Designing a minibinder for a Paenibacillus ABM domain protein

How can a small helical protein cover a largely oily surface while also satisfying the polar groups in it? That is the problem posed by this site on an ABM domain-containing protein from an unclassified Paenibacillus, where methionine, phenylalanine and proline side chains lie alongside histidine, lysine and exposed strand backbone.

The target sequence is: MMEQMTDMKSQENEVLELVMFRLKADTDPKQFIAAAGILEQLLANQIPGFVRRSLLCTEDGTSWTDLISWKDMQSAVSALKQLPATVEFKNFASMIDPQDMVMRHLIPAQKWGTES

The starting binder, 67 residues long, is: SRAYTILIADIEAYIVWLAVIADDADDDDREDIIDLIKELIDELEELIREDEEERRREEERRREEER

Predicted complex (target, then binder):
Amino acid sequence: MMEQMTDMKSQENEVLELVMFRLKADTDPKQFIAAAGILEQLLANQIPGFVRRSLLCTEDGTSWTDLISWKDMQSAVSALKQLPATVEFKNFASMIDPQDMVMRHLIPAQKWGTES
Amino acid sequence: SRAYTILIADIEAYIVWLAVIADDADDDDREDIIDLIKELIDELEELIREDEEERRREEERRREEER
Repeated sequence: MMEQMTDMKSQENEVLELVMFRLKADTDPKQFIAAAGILEQLLANQIPGFVRRSLLCTEDGTSWTDLISWKDMQSAVSALKQLPATVEFKNFASMIDPQDMVMRHLIPAQKWGTES
Repeated sequence: SRAYTILIADIEAYIVWLAVIADDADDDDREDIIDLIKELIDELEELIREDEEERRREEERRREEER
């Protein structure tokens, strides 16, 4: 019962933050991934409500997606107030081309997949 | 409403990311990013106004139903 109730509450409030972008010209993707990893440590250790993150790109490395799972919308919005002052976020974001960025907050409508 | 809350969060997040990117940009790119931020702020203010107006209309309907 307790496990079931906890899982249902967490899933009801989950918010996915979708950021799609290109990197600035001549950016080394290994350096970008390294900066993303440093930011990951900050998110995981110091930013309340962070759940998980996937950094994705196309096979040719030209289009990137940062997909971030938050406990709830308040956590995602609260992080926006904390991250700009951090060197980790500044270093990560400075490598991104601002043209044609996409920013969305998504609510899980339904999930399918393999169970464990 | 929840729909306005999500749209507002989208634009707020976009502005925050753009502001950080602009801080590191050269002068020409920075000017372009700041222009985009201004457009996003205008859109954000409109959404907030629309959300407030929707809440006011809902409250008026509720009070009429109680009479």

All structures and binding changes described here come from computation, and none has been measured.

The binder's first helix supplies nearly all of the starting interface. Each step applies a few swaps to the best design so far, and they carry forward only where stated. Residues belong to the binder unless marked as the target's.

What happens with D10G+E59A?

Prediction: The variant is predicted to bind far more weakly. D10, in the first helix, lies against target R104 and hydrogen bonds to both the backbone and side chain of target H105, while E59, in the second, has no lasting partner. Glycine cannot make those side-chain bonds and tends to loosen helices, so it is the likelier cause, though the variant yields no reliable bound structure to inspect.

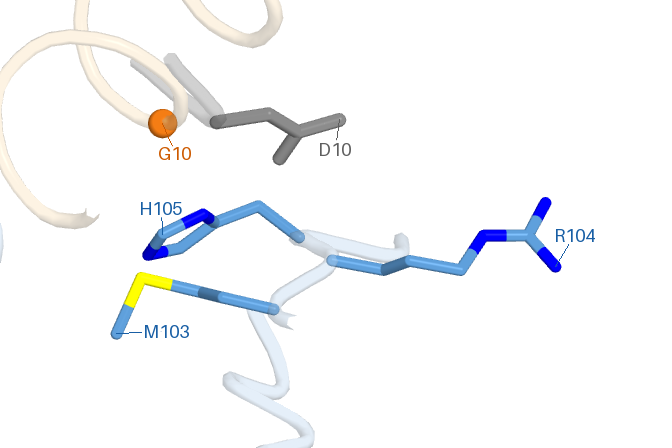
D10G beside target M103, R104 and H105, with the old side chain gray, the new one orange and target residues blue. These views use one predicted model apiece and draw its polar contacts as dashes; the text goes by what most predictions agree on, which may be fewer bonds.

How does the binder fare with D10G+A13G?

Prediction: This pair is computed to be strongly unfavorable, leaving the binder's placement uncertain. Besides the aspartate, it removes the methyl group that A13 rests against target L80 and M103. Two glycines about a turn apart may also destabilize the helix.

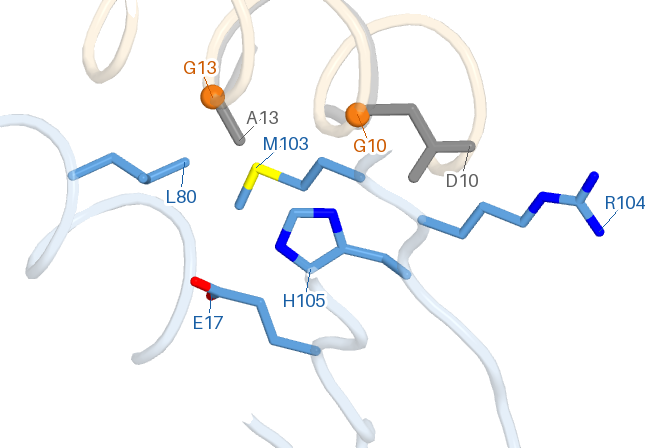
D10G+A13G with target E17, L80, M103, R104 and H105.

What does I6T+L40A do?

Prediction: It is predicted to boost binding, and both swaps enter the best design so far. Near the start of the first helix, the smaller, more polar threonine keeps isoleucine's contacts with target M73 and I107 but gives up target H105. Position 40, in the second helix, has no steady contact before or after. Elsewhere, D10 gains target M103 and L18 gains target M101, while Y14 loses target M103 and V20 loses target A93. These exchanges do not clearly explain the gain.

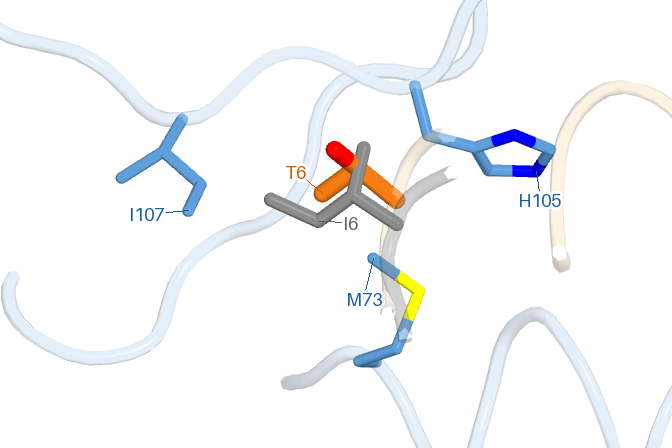
I6T with target M73, H105 and I107.

What follows from A9V+D10G+I34K?

Prediction: Computed binding is about unchanged. A9 touches only target H105, whereas valine also reaches target M73 and V77. G10 loses the aspartate's hydrogen bonds and merely grazes target M103 and H105, and position 34 stays out of the interface. D10 is therefore dispensable in this setting, perhaps because the valine's extra nonpolar contact compensates.

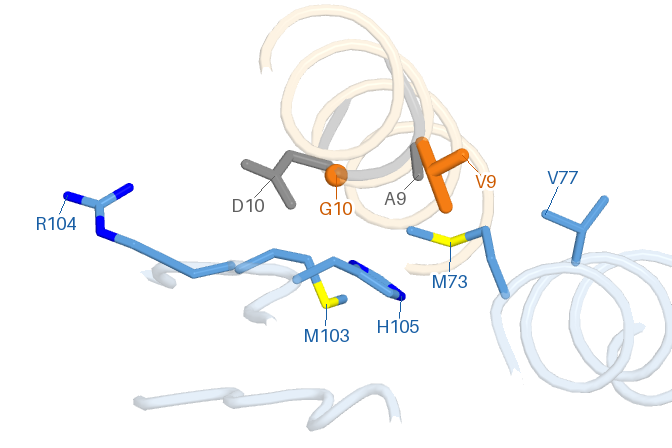
A9V+D10G among target M73, V77, M103, R104 and H105.

How does T5I+E12Q+L36I compare?

Prediction: The set is computed to be roughly neutral. With either side chain, position 5 brushes target M73 and position 12 brushes target V77 and L80. Position 36 loses its faint touch on target P98 and Q99, while T6 picks up target H105. The swapped positions probably lie too near the rim for these changes to matter much.

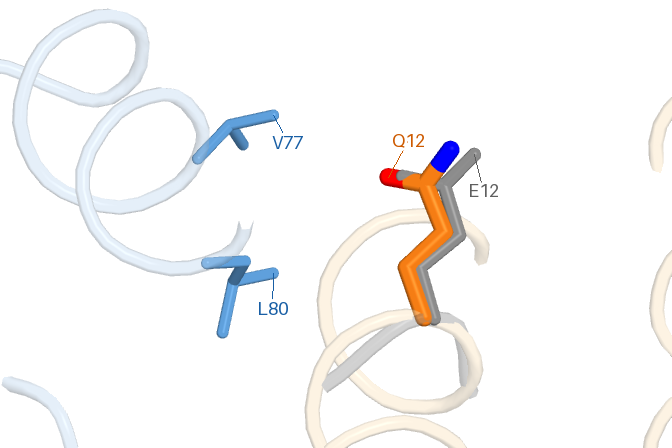
E12Q next to target V77 and L80.

What is the effect of I21Y+I33V?

Prediction: The swaps are predicted to diminish binding sharply, and no dependable complex emerges. I21 nestles among target A93, I96, P98 and M101, and I33 reaches from the second helix to that same proline. Tyrosine may be too long and polar for this nook, although shortening I33 could also contribute.

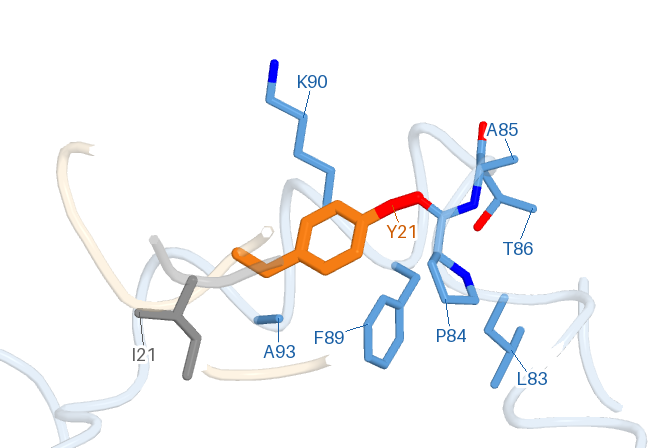
I21Y with target residues including P84, F89, K90 and A93.

What about A9V+W17M?

Prediction: Little change in binding is predicted. V9 again adds target M73 and V77 to its contact with target H105. In the middle of the first helix, W17 spreads its ring across target V19, F89, F92, I96, M101 and M103. Methionine covers less, meeting target F89, A93 and M101, and D10 slips off target M103. A flexible nonpolar chain may be adequate here, or the valine may be masking a loss.

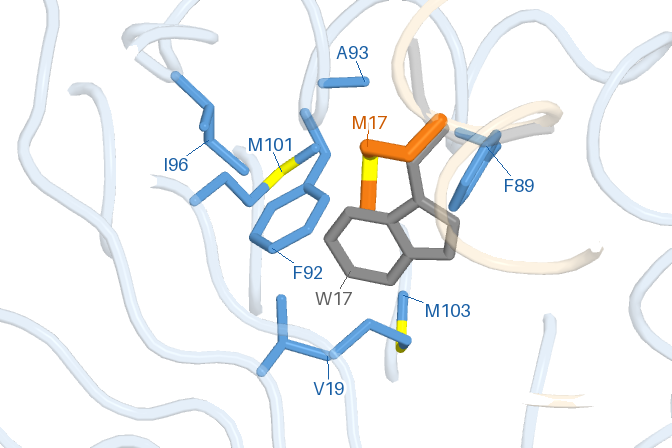
W17M among target V19, F89, F92, A93, I96, M101 and M103.

Where does A9I+A13V+L36P lead?

Prediction: Much weaker binding is predicted, with no trustworthy bound arrangement. Bulkier, branched side chains replace the alanines facing target H105 (A9) and target L80 and M103 (A13), and could hold the helix off the surface. L36 only skims target P98 and Q99, but proline there could kink the second helix.

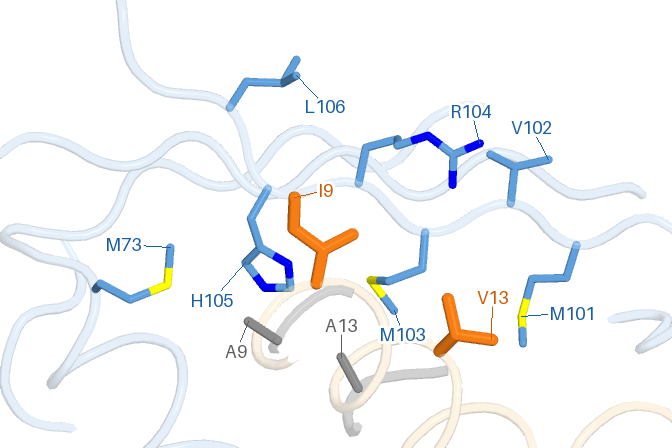
A9I+A13V laid onto the earlier design's pose, near target M73 and M101 through L106.

And A9I+I33A+L36F?

Prediction: This combination is computed to be highly unfavorable, and its contacts cannot be assigned reliably. Isoleucine may overfill the space by target H105 that accepts valine. Equally, trimming I33 and enlarging L36 may upset the second helix where it approaches target P98.

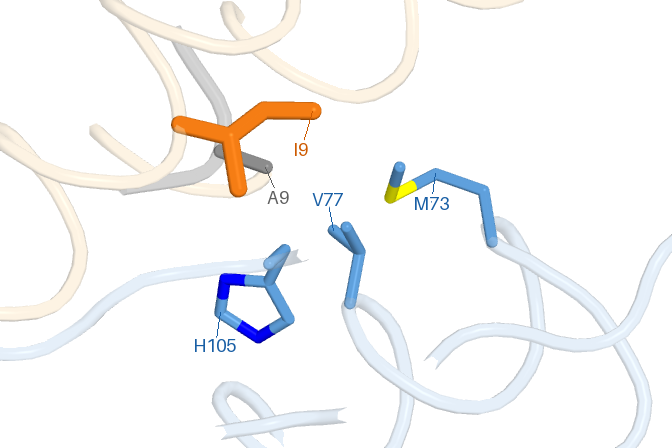
A9I beside target M73, V77 and H105.

What comes of L18W+V20S?

Prediction: The binder is predicted to bind much more weakly, and it sits differently on the target. Beforehand, L18 covers target P98 and M101, and V20 covers target P84, F89 and K90. Afterward, W18 meets target P84 and S20 only grazes target P98. Adding bulk on one flank of the helix and removing a nonpolar contact on the other may spoil the original fit.

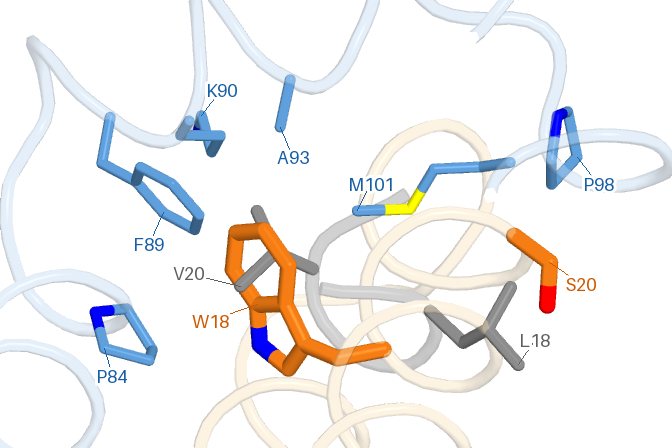
L18W+V20S with target P84, F89, K90, A93, P98 and M101.

How does D10H+D24S turn out?

Prediction: A large loss of binding is computed, with no well-defined complex. A histidine ring is unlikely to reproduce the aspartate's hydrogen bonds to target H105. Serine also shortens residue 24, which rests on target S94, and together the swaps remove two negative charges near a site bordered by basic residues.

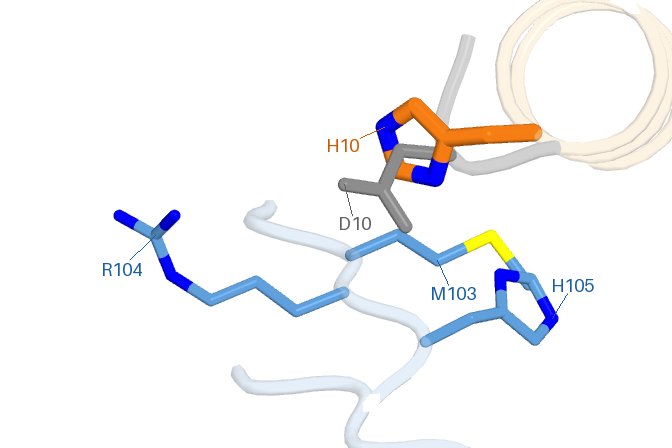
D10H facing target M103, R104 and H105.

What does L18V+I21Y+D24E change?

Prediction: It is predicted to diminish binding greatly, and the binder cannot be placed with confidence. L18 and I21 both lean on target P98 and M101, with D24 nearby on target S94. A second loss involving I21Y adds to the suspicion that tyrosine fits poorly, but the shorter V18 and longer E24 may share the blame.

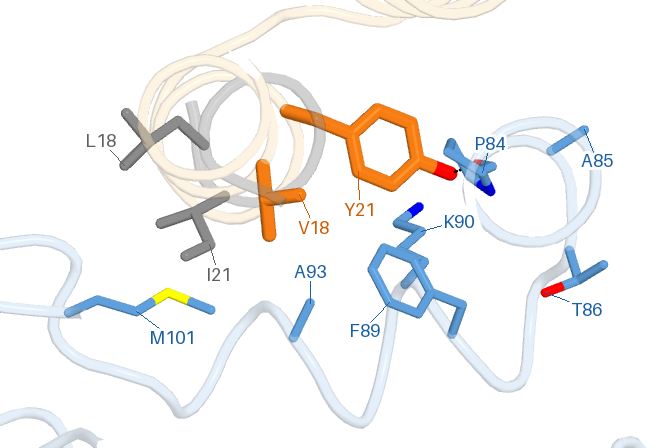
L18V+I21Y with target residues including P84, F89, K90, A93 and M101.

What happens on making T6I+D10S+V20P?

Prediction: The step is computed to be very unfavorable and gives no credible binding geometry. T6I only restores the starting residue by target M73 and I107. More likely causes are serine's shorter reach toward target H105 and the proline, which lacks the backbone NH a helix needs, just where V20 meets target P84, F89 and K90.

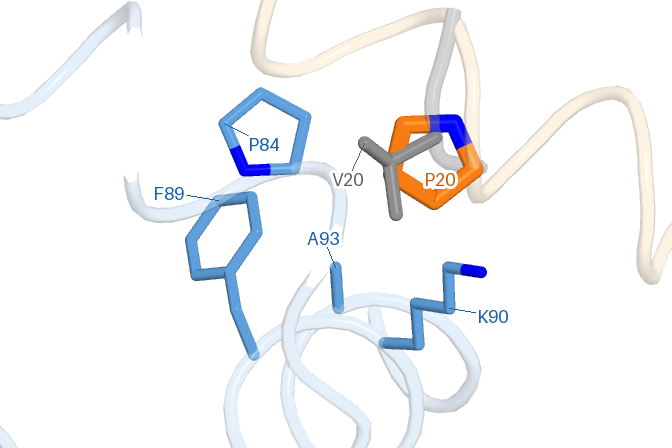
V20P laid onto the earlier design's pose, beside target P84, F89, K90 and A93.

How does the design respond to D10L+L18Y+L36K?

Prediction: Its predicted binding falls steeply, and the new contacts are unresolved. Leucine's side chain cannot hydrogen bond to target H105 as D10 does. Tyrosine brings a larger ring and a hydroxyl to L18's nonpolar seat on target P98 and M101, while lysine adds charge at the rim near target Q99.

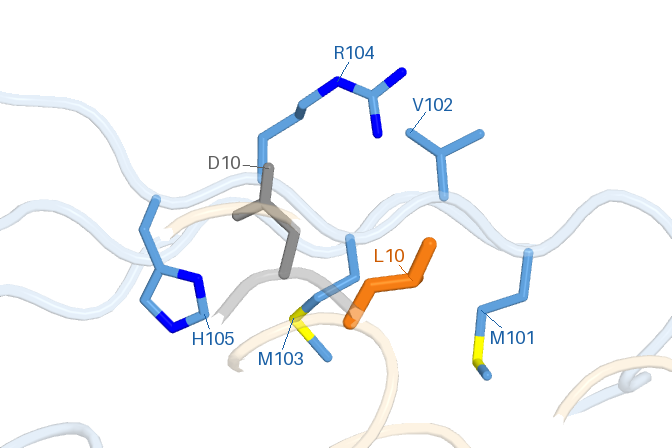
D10L laid onto the earlier design's pose, along target M101 through H105.

What results from D10W+Y14L+L18M?

Prediction: This variant is predicted to bind far more weakly, with no convincing placement. Tryptophan puts a large ring where the compact aspartate meets target M103, R104 and H105. The other swaps reshape side chains that both cover target M101, so the fit may suffer over successive helical turns.

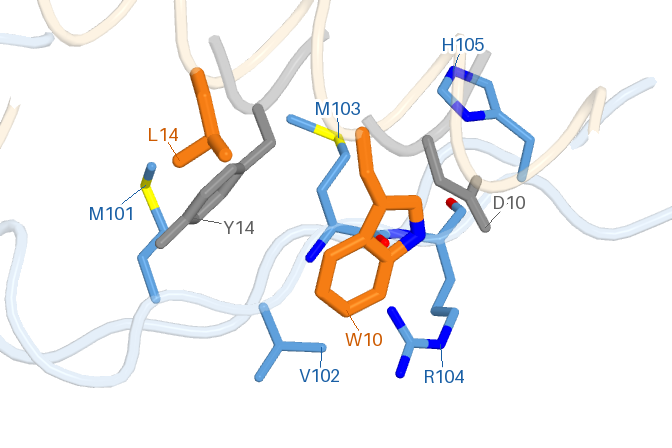
D10W+Y14L laid onto the earlier design's pose, along target M101 through H105.

What is the outcome of T6Y+A9S+V16Y?

Prediction: These swaps are computed to be strongly unfavorable, and the bound structure is uncertain. Tyrosines replace the compact T6, on target M73 and I107, and V16, on target L80 and P84, while serine adds polarity by target H105. Crowding is plausible, but no single swap can be held responsible.

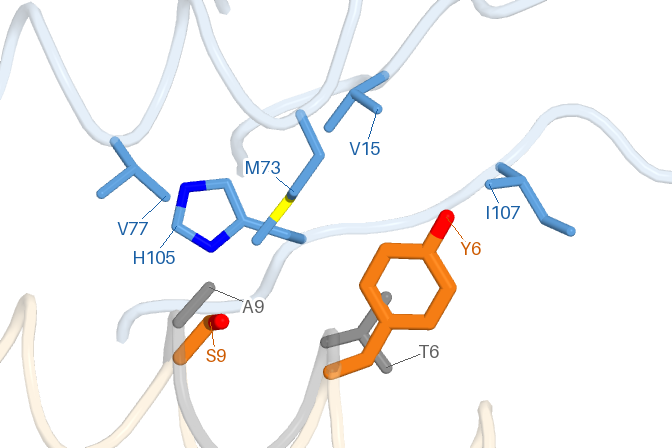
T6Y+A9S with target V15, M73, V77, H105 and I107.

How does L7Q+D23E+E50L fare?

Prediction: The variant is predicted to bind more tightly and becomes the best design so far. D23, late in the first helix, has no steady partner, but glutamate, one carbon longer, forms a salt bridge with target K90. Y14 also regains target M103, and V20 regains target A93. Positions 7 and 50 make no lasting target contact before or after. The salt bridge is the most direct explanation, although D23E is never tested alone.

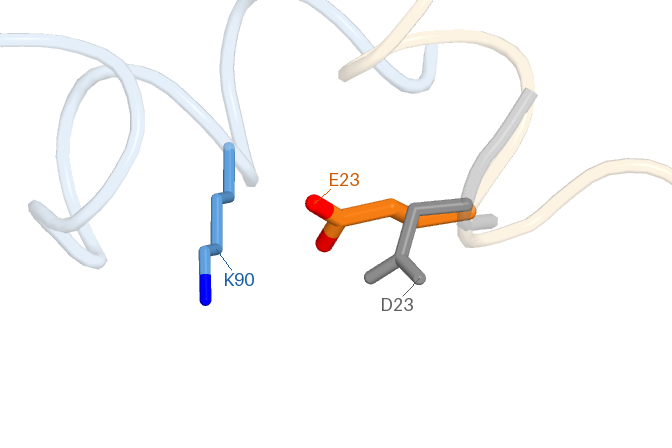
D23E beside target K90.

The best design overall carries I6T+L7Q+D23E+L40A+E50L and is predicted to bind more tightly than the start, with a confidently modelled interface.

Its sequence is: SRAYTTQIADIEAYIVWLAVIAEDADDDDREDIIDLIKEAIDELEELIRLDEEERRREEERRREEER

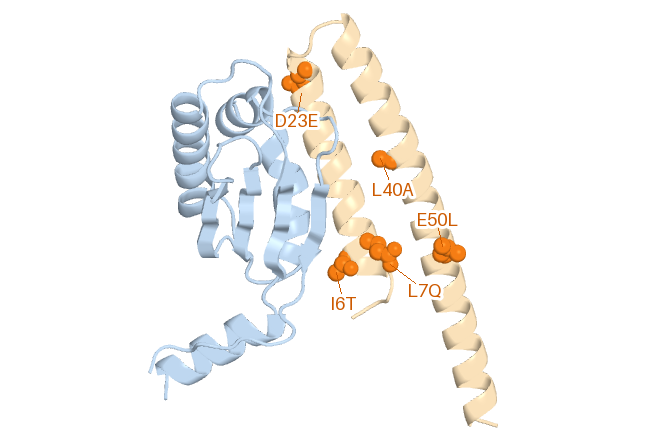
The whole final complex, with the target pale blue, the binder pale orange and side chains that differ from the start as orange spheres.

For this target, the predictions favor an unbroken helix with a closely fitted nonpolar face. W17 sits at its center, against target F89, M101 and their neighbors, with methionine tolerated alongside A9V. Around it, aliphatic V16, L18, V20 and I21 cover the surface from target L80 to M101, supported by aromatic Y14 and by I33 from the second helix. Small residues suit the positions facing the target's strand: alanine or valine at 9, and alanine at 13.

Among polar contacts, the predictions favor aspartate at 10 to hydrogen bond with target H105, and glutamate at 23 to reach target K90. Losing D10 is tolerated only in the variant that pairs glycine there with A9V and I34K. Because swaps always come in groups, the cautions are inferences, but the predictions argue against prolines or paired glycines in the helices, new aromatic rings at 6, 10, 16, 18 or 21, and a small polar residue at 20.